# Fitting a nanobody to the helical surface of a MerR-type protein

How does a binder cover a surface that is both oily and charged? Aromatic rings and leucines favor burial, while the acids and arginines beside them give up their water only at a price. That was the problem posed by this largely helical site on a bacterial HTH MerR-type domain-containing protein.

Here was the target: MTIKEVSERYGISQDTLRYYEKAGLIPEVTRTAGGIRDYQPDDLGWLELALCMRSAGLPVNGIVEYRRLFQQGESTIPQRLKLLTDQREELLGMKQQIEQTLERLNYKISVYERAVKTGILSWDEQEKCSGDDNS

And here was the starting nanobody: QVQLQESGGGLVQPGGSLRLSCAASGSISSLLYMGWYRQAPGKQREQVATIYFLGFTEYADSVKGRFTISRDNAKNTVYLQMNSLKPEDTAVYYCNAVSPGGGGRTENSWGQGTQVTVSS

Predicted complex (target, then binder):
Amino acid sequence: MTIKEVSERYGISQDTLRYYEKAGLIPEVTRTAGGIRDYQPDDLGWLELALCMRSAGLPVNGIVEYRRLFQQGESTIPQRLKLLTDQREELLGMKQQIEQTLERLNYKISVYERAVKTGILSWDEQEKCSGDDNS
Amino acid sequence: QVQLQESGGGLVQPGGSLRLSCAASGSISSLLYMGWYRQAPGKQREQVATIYFLGFTEYADSVKGRFTISRDNAKNTVYLQMNSLKPEDTAVYYCNAVSPGGGGRTENSWGQGTQVTVSS
């Protein structure tokens, strides 16, 4: 398969495919005698492994390490698990930050919804950046 | 080492169906992909169907729409459902599994082959 065909099949840009090879997410892709990339089943197998890890949110260096461990066989299953659980914890932290940001935004929206009706926005309500208030 | 055990071959009339199975065992935790190849007498071995790590599939043009490759991960087994069989599909069908080798290379494992014969 040409790089264009692979790009269309997986929905990733040709530049990203070249980068995956350069950065080591996949091994060097098979070339024709003229030096043109000709993805063979082995190349596609490696690419699909990298895409699976990318879809799980692993950063580039995590995918390179996952590939290194994968190549070593069953003895590295515990280390592969740790890569995945570490990424899960990072994603959970990001989710919590997004949820907290949404709470602050929703408060601001509610204040402005009232102000649209009344024509009045208080200085204290405009200045608050958290749900930290005196009840 | 990956070890492959094939089953399901046989004699069938044109338009009939067969289901081939290939059970993988051994060092299967690092398989990149599995598939089916076939070889008719006097011809080169050709790819029939491949199933990749994420479940994407590939088929030879001659079998598209008639053959379906699938996988049961719990049983480490790959299947080839062959429908609308033609005399041209007569061949020995081989299961293939590909795993990493040293230095970024790959290693192929092959089954013993199962004969599929399509004749009236």

All structures and binding effects were computed, and none was measured. Numbering is sequential along each chain, rather than by an antibody scheme.

In the starting model, the binder's Ser30 and Leu32, in CDR1, and Pro100, in CDR3, gathered around target Phe70. The binder's Tyr33 and Thr106 hydrogen-bonded to target Asp42. CDR2 lay along the target helix bearing Glu48 and reached across to target Arg9. Each variant was made from the best design so far, which we call the baseline.

## The CDR2 contacts and the patch around target Phe70

The first variant, Phe53Gly/Pro100Asn, was expected to be a far weaker binder. In the baseline, Phe53 rested against target Leu49 and Cys52, and Pro100 against target Trp46, Phe70 and Gln71. The variant could not be placed reliably. Stripping nonpolar surface from two loops may explain that, though neither mutation could be blamed alone.

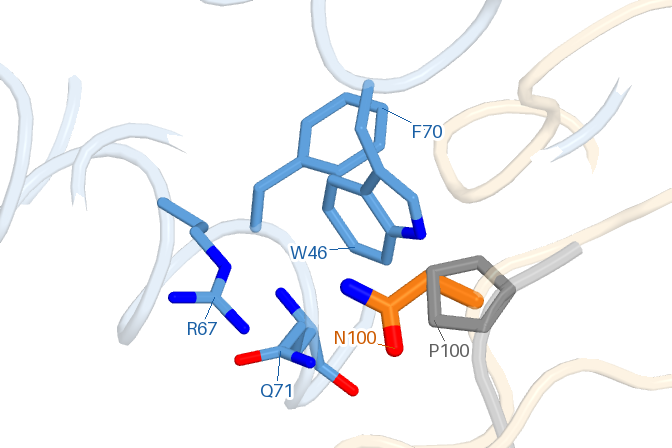
Pro100Asn, overlaid on the baseline pose near target Trp46, Phe70 and Gln71, with the old side chain gray, the new one orange and target residues blue. Here and below, any dashes link polar atoms that lie close in one sampled model; the discussion ignores those that don't recur across predictions.

Leu32Phe/Phe56Arg was predicted to impair binding severely. Leu32 had nestled against target Gly45, Trp46 and Phe70, and Phe56 against target Arg9, Tyr10 and Glu48. No trustworthy arrangement emerged, so crowding by the new ring and repulsion between arginines both remained possibilities.

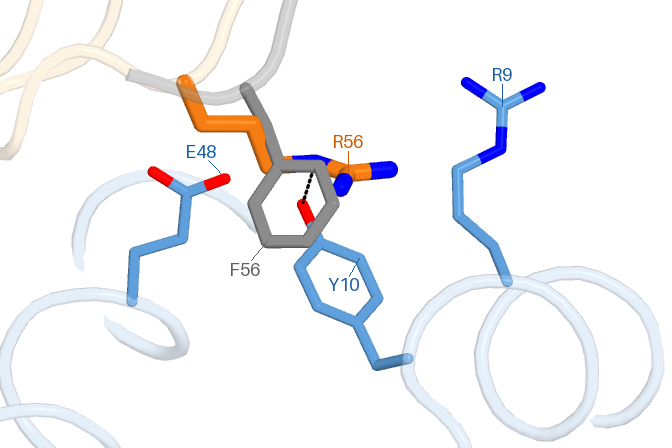
Phe56Arg beside target Arg9, Tyr10 and Glu48.

Phe53Met was predicted to improve binding and became the baseline. Methionine kept the contacts with target Leu49 and Cys52, and added packing and a backbone hydrogen bond to target Glu48. Perhaps its flexible chain let the loop settle better than a rigid ring did. Elsewhere, binder Phe56 left that glutamate, while the backbone of binder Ser29 gained a hydrogen bond to target Arg80.

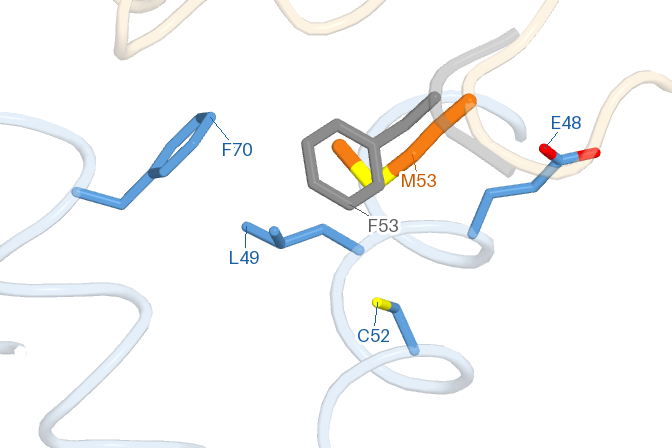
Phe53Met among target Glu48, Leu49, Cys52 and Phe70.

In CDR1, Ser30Gly was computed to be about neutral, and the baseline stood. Serine had lain against target Phe70 and hydrogen-bonded to its backbone and to target Arg80. Glycine only grazed the phenylalanine, and binder Ser29 lost its bond to the arginine too. Such bonds may gain little over those that water would supply.

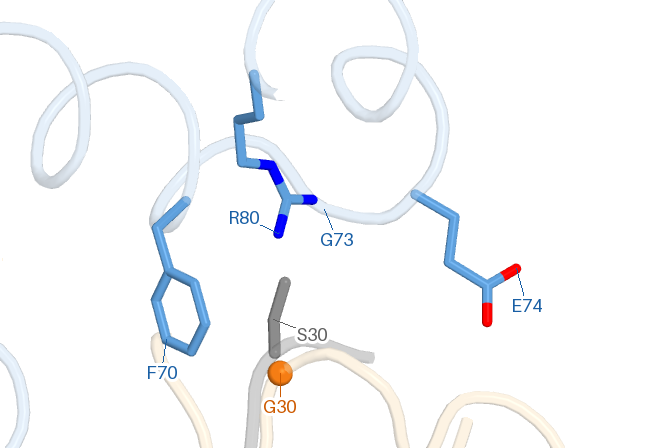
Ser30Gly with target Phe70, Gly73, Glu74 and Arg80.

Ser30Asn/Phe56Leu was expected to leave affinity much the same and was not kept. Asparagine preserved serine's hydrogen bonds and also reached target Gly73 and Glu74. Leucine touched target Arg9 and Tyr10, where the baseline's ring met only the arginine. Binder Leu32 and Met53 each shed some packing, however, so gains and losses may have cancelled.

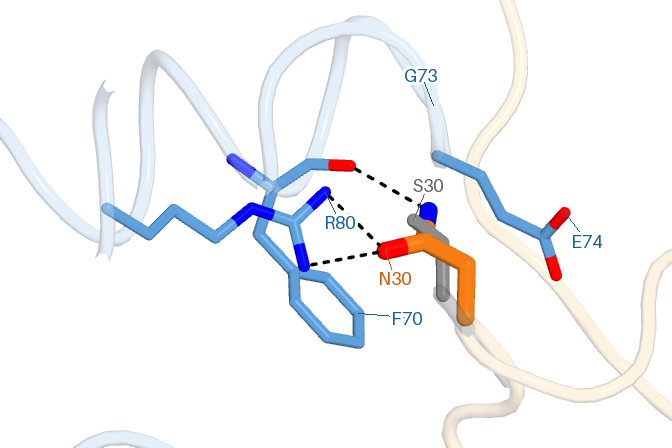
Ser30Asn near target Phe70, Gly73, Glu74 and Arg80.

Phe56Leu/Thr57Leu was computed to be unfavorable. Leu56 again met target Arg9 and Tyr10, but Leu57 found no lasting partner where threonine had brushed the arginine. Binder Met53 lost its packing and hydrogen bond with target Glu48, and binder Ser29 its bond to target Arg80. The pair may have shifted CDR2, although their separate effects were unresolved.

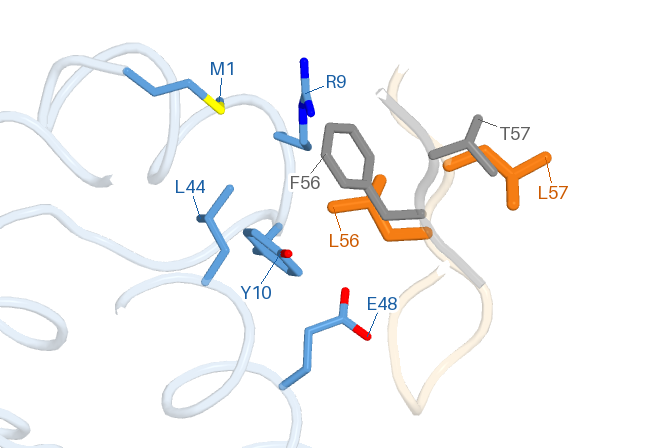
Phe56Leu/Thr57Leu alongside target Arg9, Tyr10, Leu44 and Glu48.

With Leu54Tyr, the nanobody was expected to be a weaker binder. Like leucine, tyrosine contacted target Glu48, Leu51 and Cys52 and kept the backbone hydrogen bond to the glutamate. The losses were in CDR1, where Ser30 let go of target Phe70 and Ser29 of target Arg80. Accommodating the larger ring may have tilted the binder.

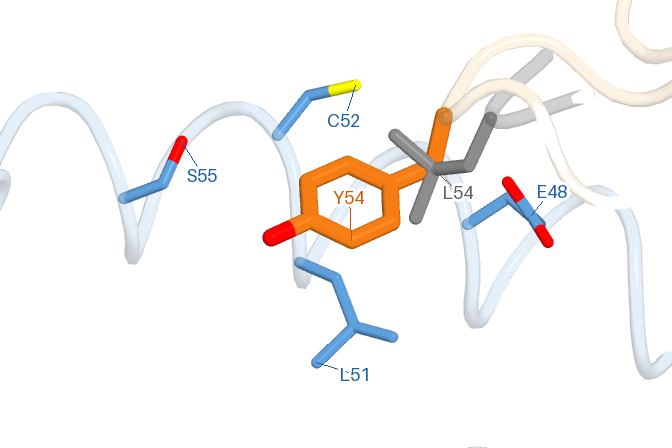
Leu54Tyr against target Glu48, Leu51, Cys52 and Ser55.

Met53Phe/Val98Leu was expected to reduce affinity sharply. Met53 had engaged target Glu48, Leu49 and Cys52, whereas Val98, in CDR3, scarcely reached target Asp42. The variant had no dependable pose. Since restoring phenylalanine alone would simply have rebuilt the starting design, the larger side chain at 98 probably added trouble of its own.

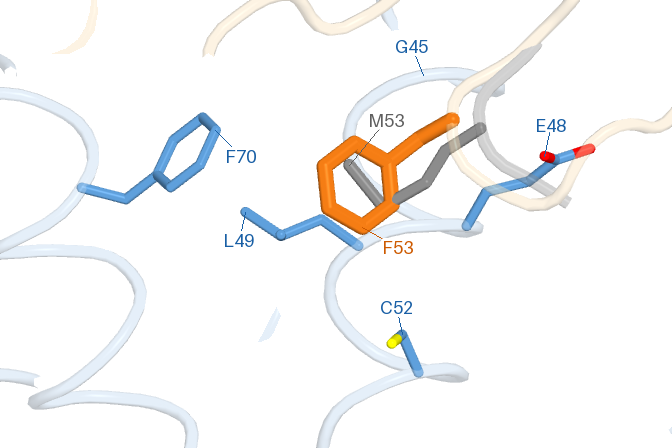
Met53Phe with target Gly45, Glu48, Leu49, Cys52 and Phe70.

## The edge around target Arg9

Phe56Arg, now on its own, was predicted to impair binding. The new arginine kept the ring's contact with target Arg9, hydrogen-bonded to that residue's backbone and touched target Tyr10. So added contacts were no guarantee of a better prediction. The cost of bringing two positive charges together plausibly outweighed them.

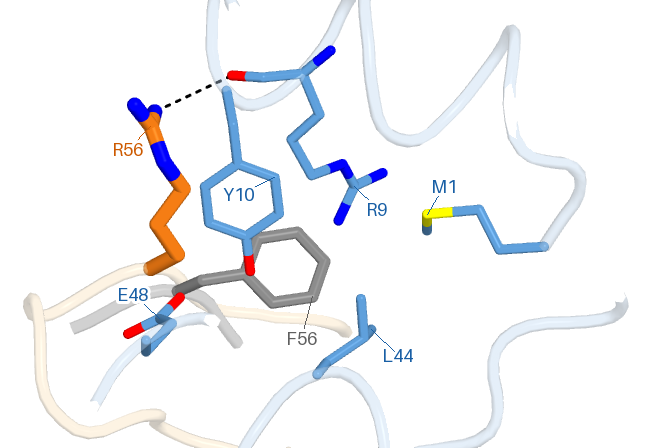
Phe56Arg near target Arg9, Tyr10, Leu44 and Glu48.

Leu54Asn/Phe56Glu was computed to be strongly unfavorable. Leu54 had covered target Glu48, Leu51 and Cys52, and Phe56 had leaned on target Arg9. With both made polar, no convincing complex was found. Lost hydrophobic burial was a likely cause, as was an acid near target Glu48, but the variant could not distinguish them.

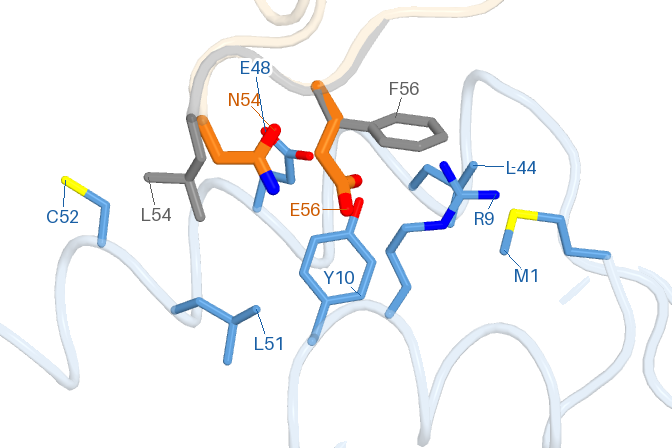
Leu54Asn/Phe56Glu overlaid on the baseline pose, with target Arg9, Tyr10, Glu48, Leu51 and Cys52.

Glu58Asp was expected to enhance affinity and was carried forward. Glutamate had paired with target Arg9 in the starting model but had no steady partner in the current baseline. Aspartate restored the salt bridge, although binder Ser29 lost its bond to target Arg80. Being one methylene shorter, it may have held the same charge in place with less freedom to wander.

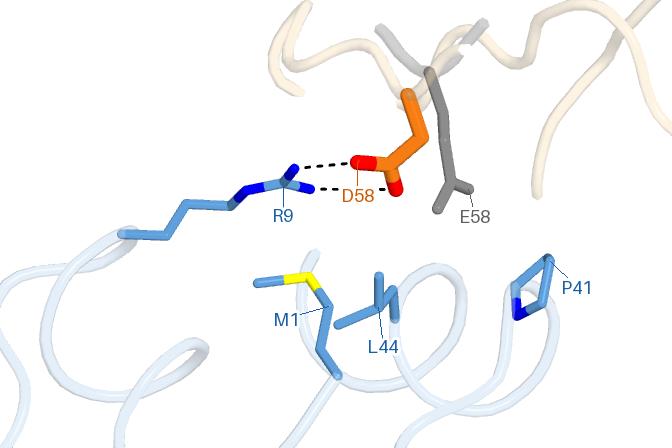
Glu58Asp with target Met1, Arg9, Pro41 and Leu44.

## The surface around target Trp46, Leu49 and Phe70

Ser29Tyr/Pro100Ala was expected to be a stronger binder, and it became the baseline. Serine had touched target Glu74; tyrosine also reached target Ile77, and its backbone hydrogen-bonded to target Arg80. Alanine retained proline's contacts with target Trp46, Phe70 and Gln71, while binder Leu32 picked up target Leu49. The ring's wider reach was a tempting explanation, but the credit belonged to the pair.

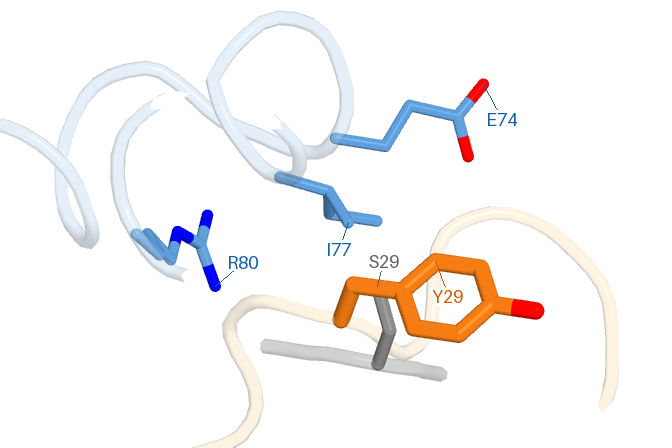
Ser29Tyr beside target Glu74, Ile77 and Arg80.

Next door, Ser30Glu was predicted to impair binding greatly. Glutamate still touched target Phe70, but traded serine's hydrogen bonds to that backbone and to target Arg80 for one to target Tyr66. Binder Tyr29 lost its hold on target Glu74, Ile77 and Arg80. Glycine and asparagine had been tolerated earlier, so the added length or charge probably displaced the loop.

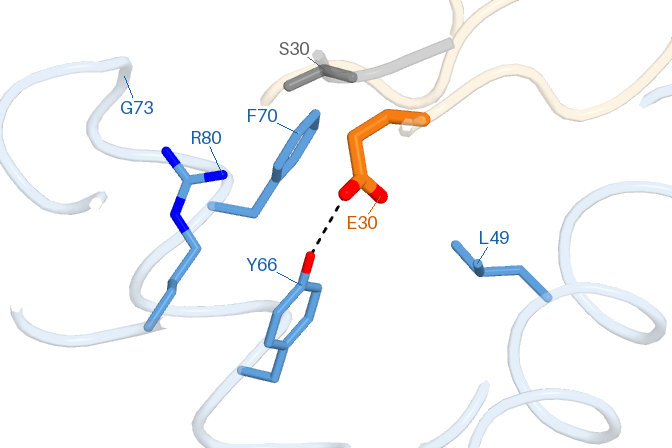
Ser30Glu among target Tyr66, Phe70, Gly73 and Arg80.

Leu32Gly was computed to be highly unfavorable. Leucine had bridged target Gly45, Trp46, Leu49 and Phe70, and glycine made no persistent contact. Binder Tyr29 lost its partners as well, while binder Ser27 found target Glu74 and binder Leu31 met target Trp46. This rearrangement suggested that Leu32 had been anchoring CDR1 as a whole.

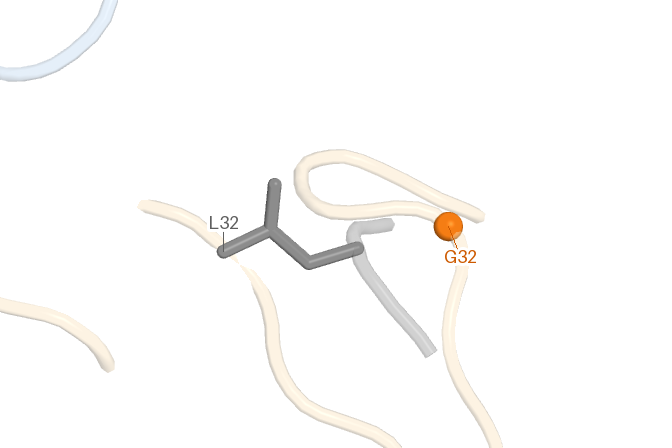
Leu32Gly, with the earlier binder overlaid on the new pose and no target residue near enough to draw.

In CDR3, Gly102Ile was predicted to make little difference to binding, and glycine stayed. Both residues merely skimmed target Gln71. A hydrophobic side chain helps when there is a surface to bury it against, and this one apparently found little.

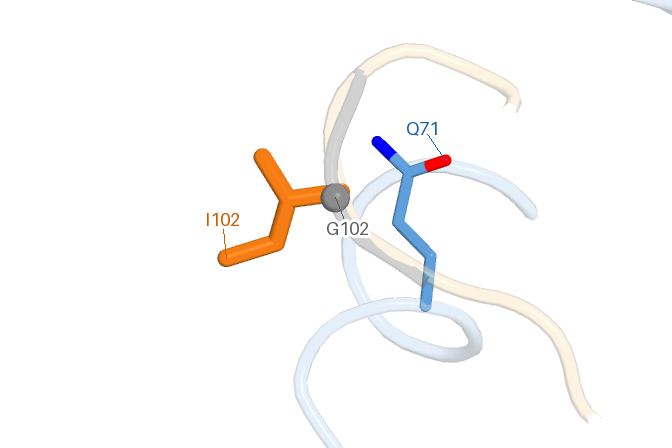
Gly102Ile near target Gln71.

Ala100Val was expected to reduce affinity. Valine met target Trp46, Phe70 and Gln71 just as alanine had, but binder Leu32 lost contact with target Leu49. Unlike alanine or proline, valine branches at its beta carbon, and that bulk may have nudged the surfaces apart.

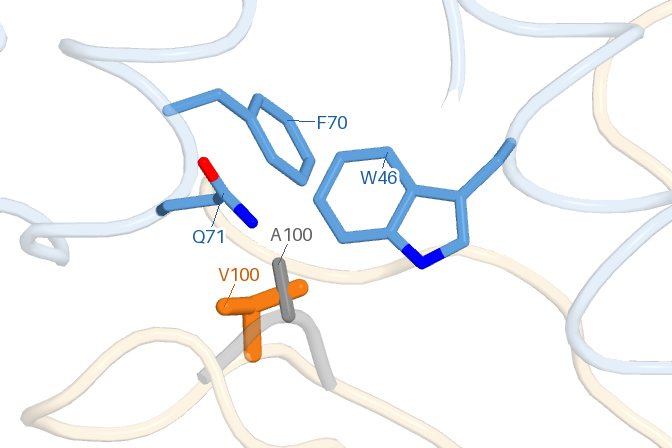
Ala100Val against target Trp46, Phe70 and Gln71.

Tyr29Ser/Met53Lys was expected to be a much weaker binder. Tyr29 had engaged target Glu74, Ile77 and Arg80, and Met53 target Glu48, Leu49 and Cys52. The variant gave no reliable placement. Lysine might have suited the nearby glutamate, but burying its charge beside leucine and cysteine could have been costly, and its effect could not be separated from the loss of tyrosine.

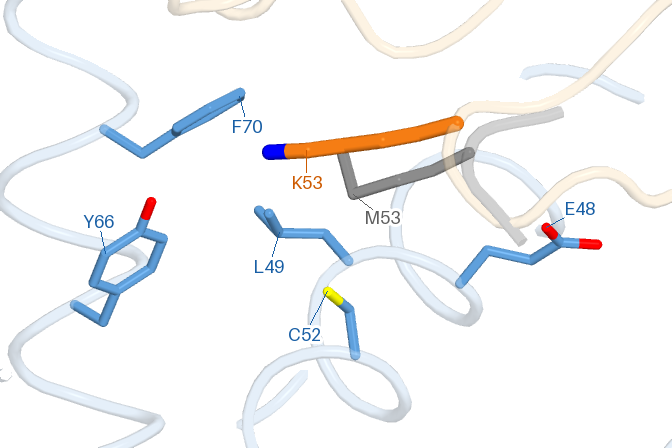
Met53Lys overlaid on the baseline pose, with target Glu48, Leu49, Cys52, Tyr66 and Phe70.

## The interface as a whole

The best design carried Ser29Tyr/Phe53Met/Glu58Asp/Pro100Ala. It was expected to be a far stronger binder than the starting nanobody, and its interface was modelled with confidence.

Its sequence was: QVQLQESGGGLVQPGGSLRLSCAASGSIYSLLYMGWYRQAPGKQREQVATIYMLGFTDYADSVKGRFTISRDNAKNTVYLQMNSLKPEDTAVYYCNAVSAGGGGRTENSWGQGTQVTVSS

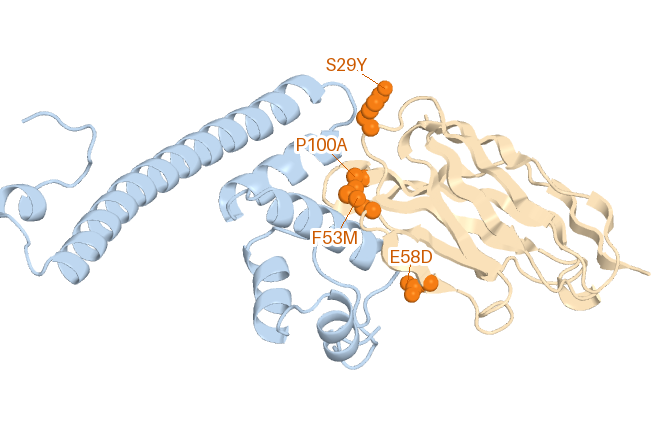
The final complex, with the target pale blue, the binder pale orange and side chains that differ from the start as orange spheres.

So what did this target want? The predictions favored a nonpolar center on the binder: Leu32 against target Trp46 and Phe70, with flexible Met53 and aliphatic Leu54 covering target Leu49, Leu51 and Cys52 while their backbones bonded to target Glu48. The binder's Tyr33, Tyr52 and Thr106 also contacted that helix, but were never varied.

Around this center, they favored a short acid at binder position 58 facing target Arg9, an uncharged hydrophobic residue at 56, and tyrosine at 29 together with alanine at 100. Position 30 accepted small neutral residues, and isoleucine at 102 brought nothing.

They argued against removing the side chain at 32, and against glutamate at 30, tyrosine at 54, arginine at 56 or valine at 100. Several of those mutations preserved local contacts while costing others farther away, so each side chain was best judged by how it left the whole interface seated.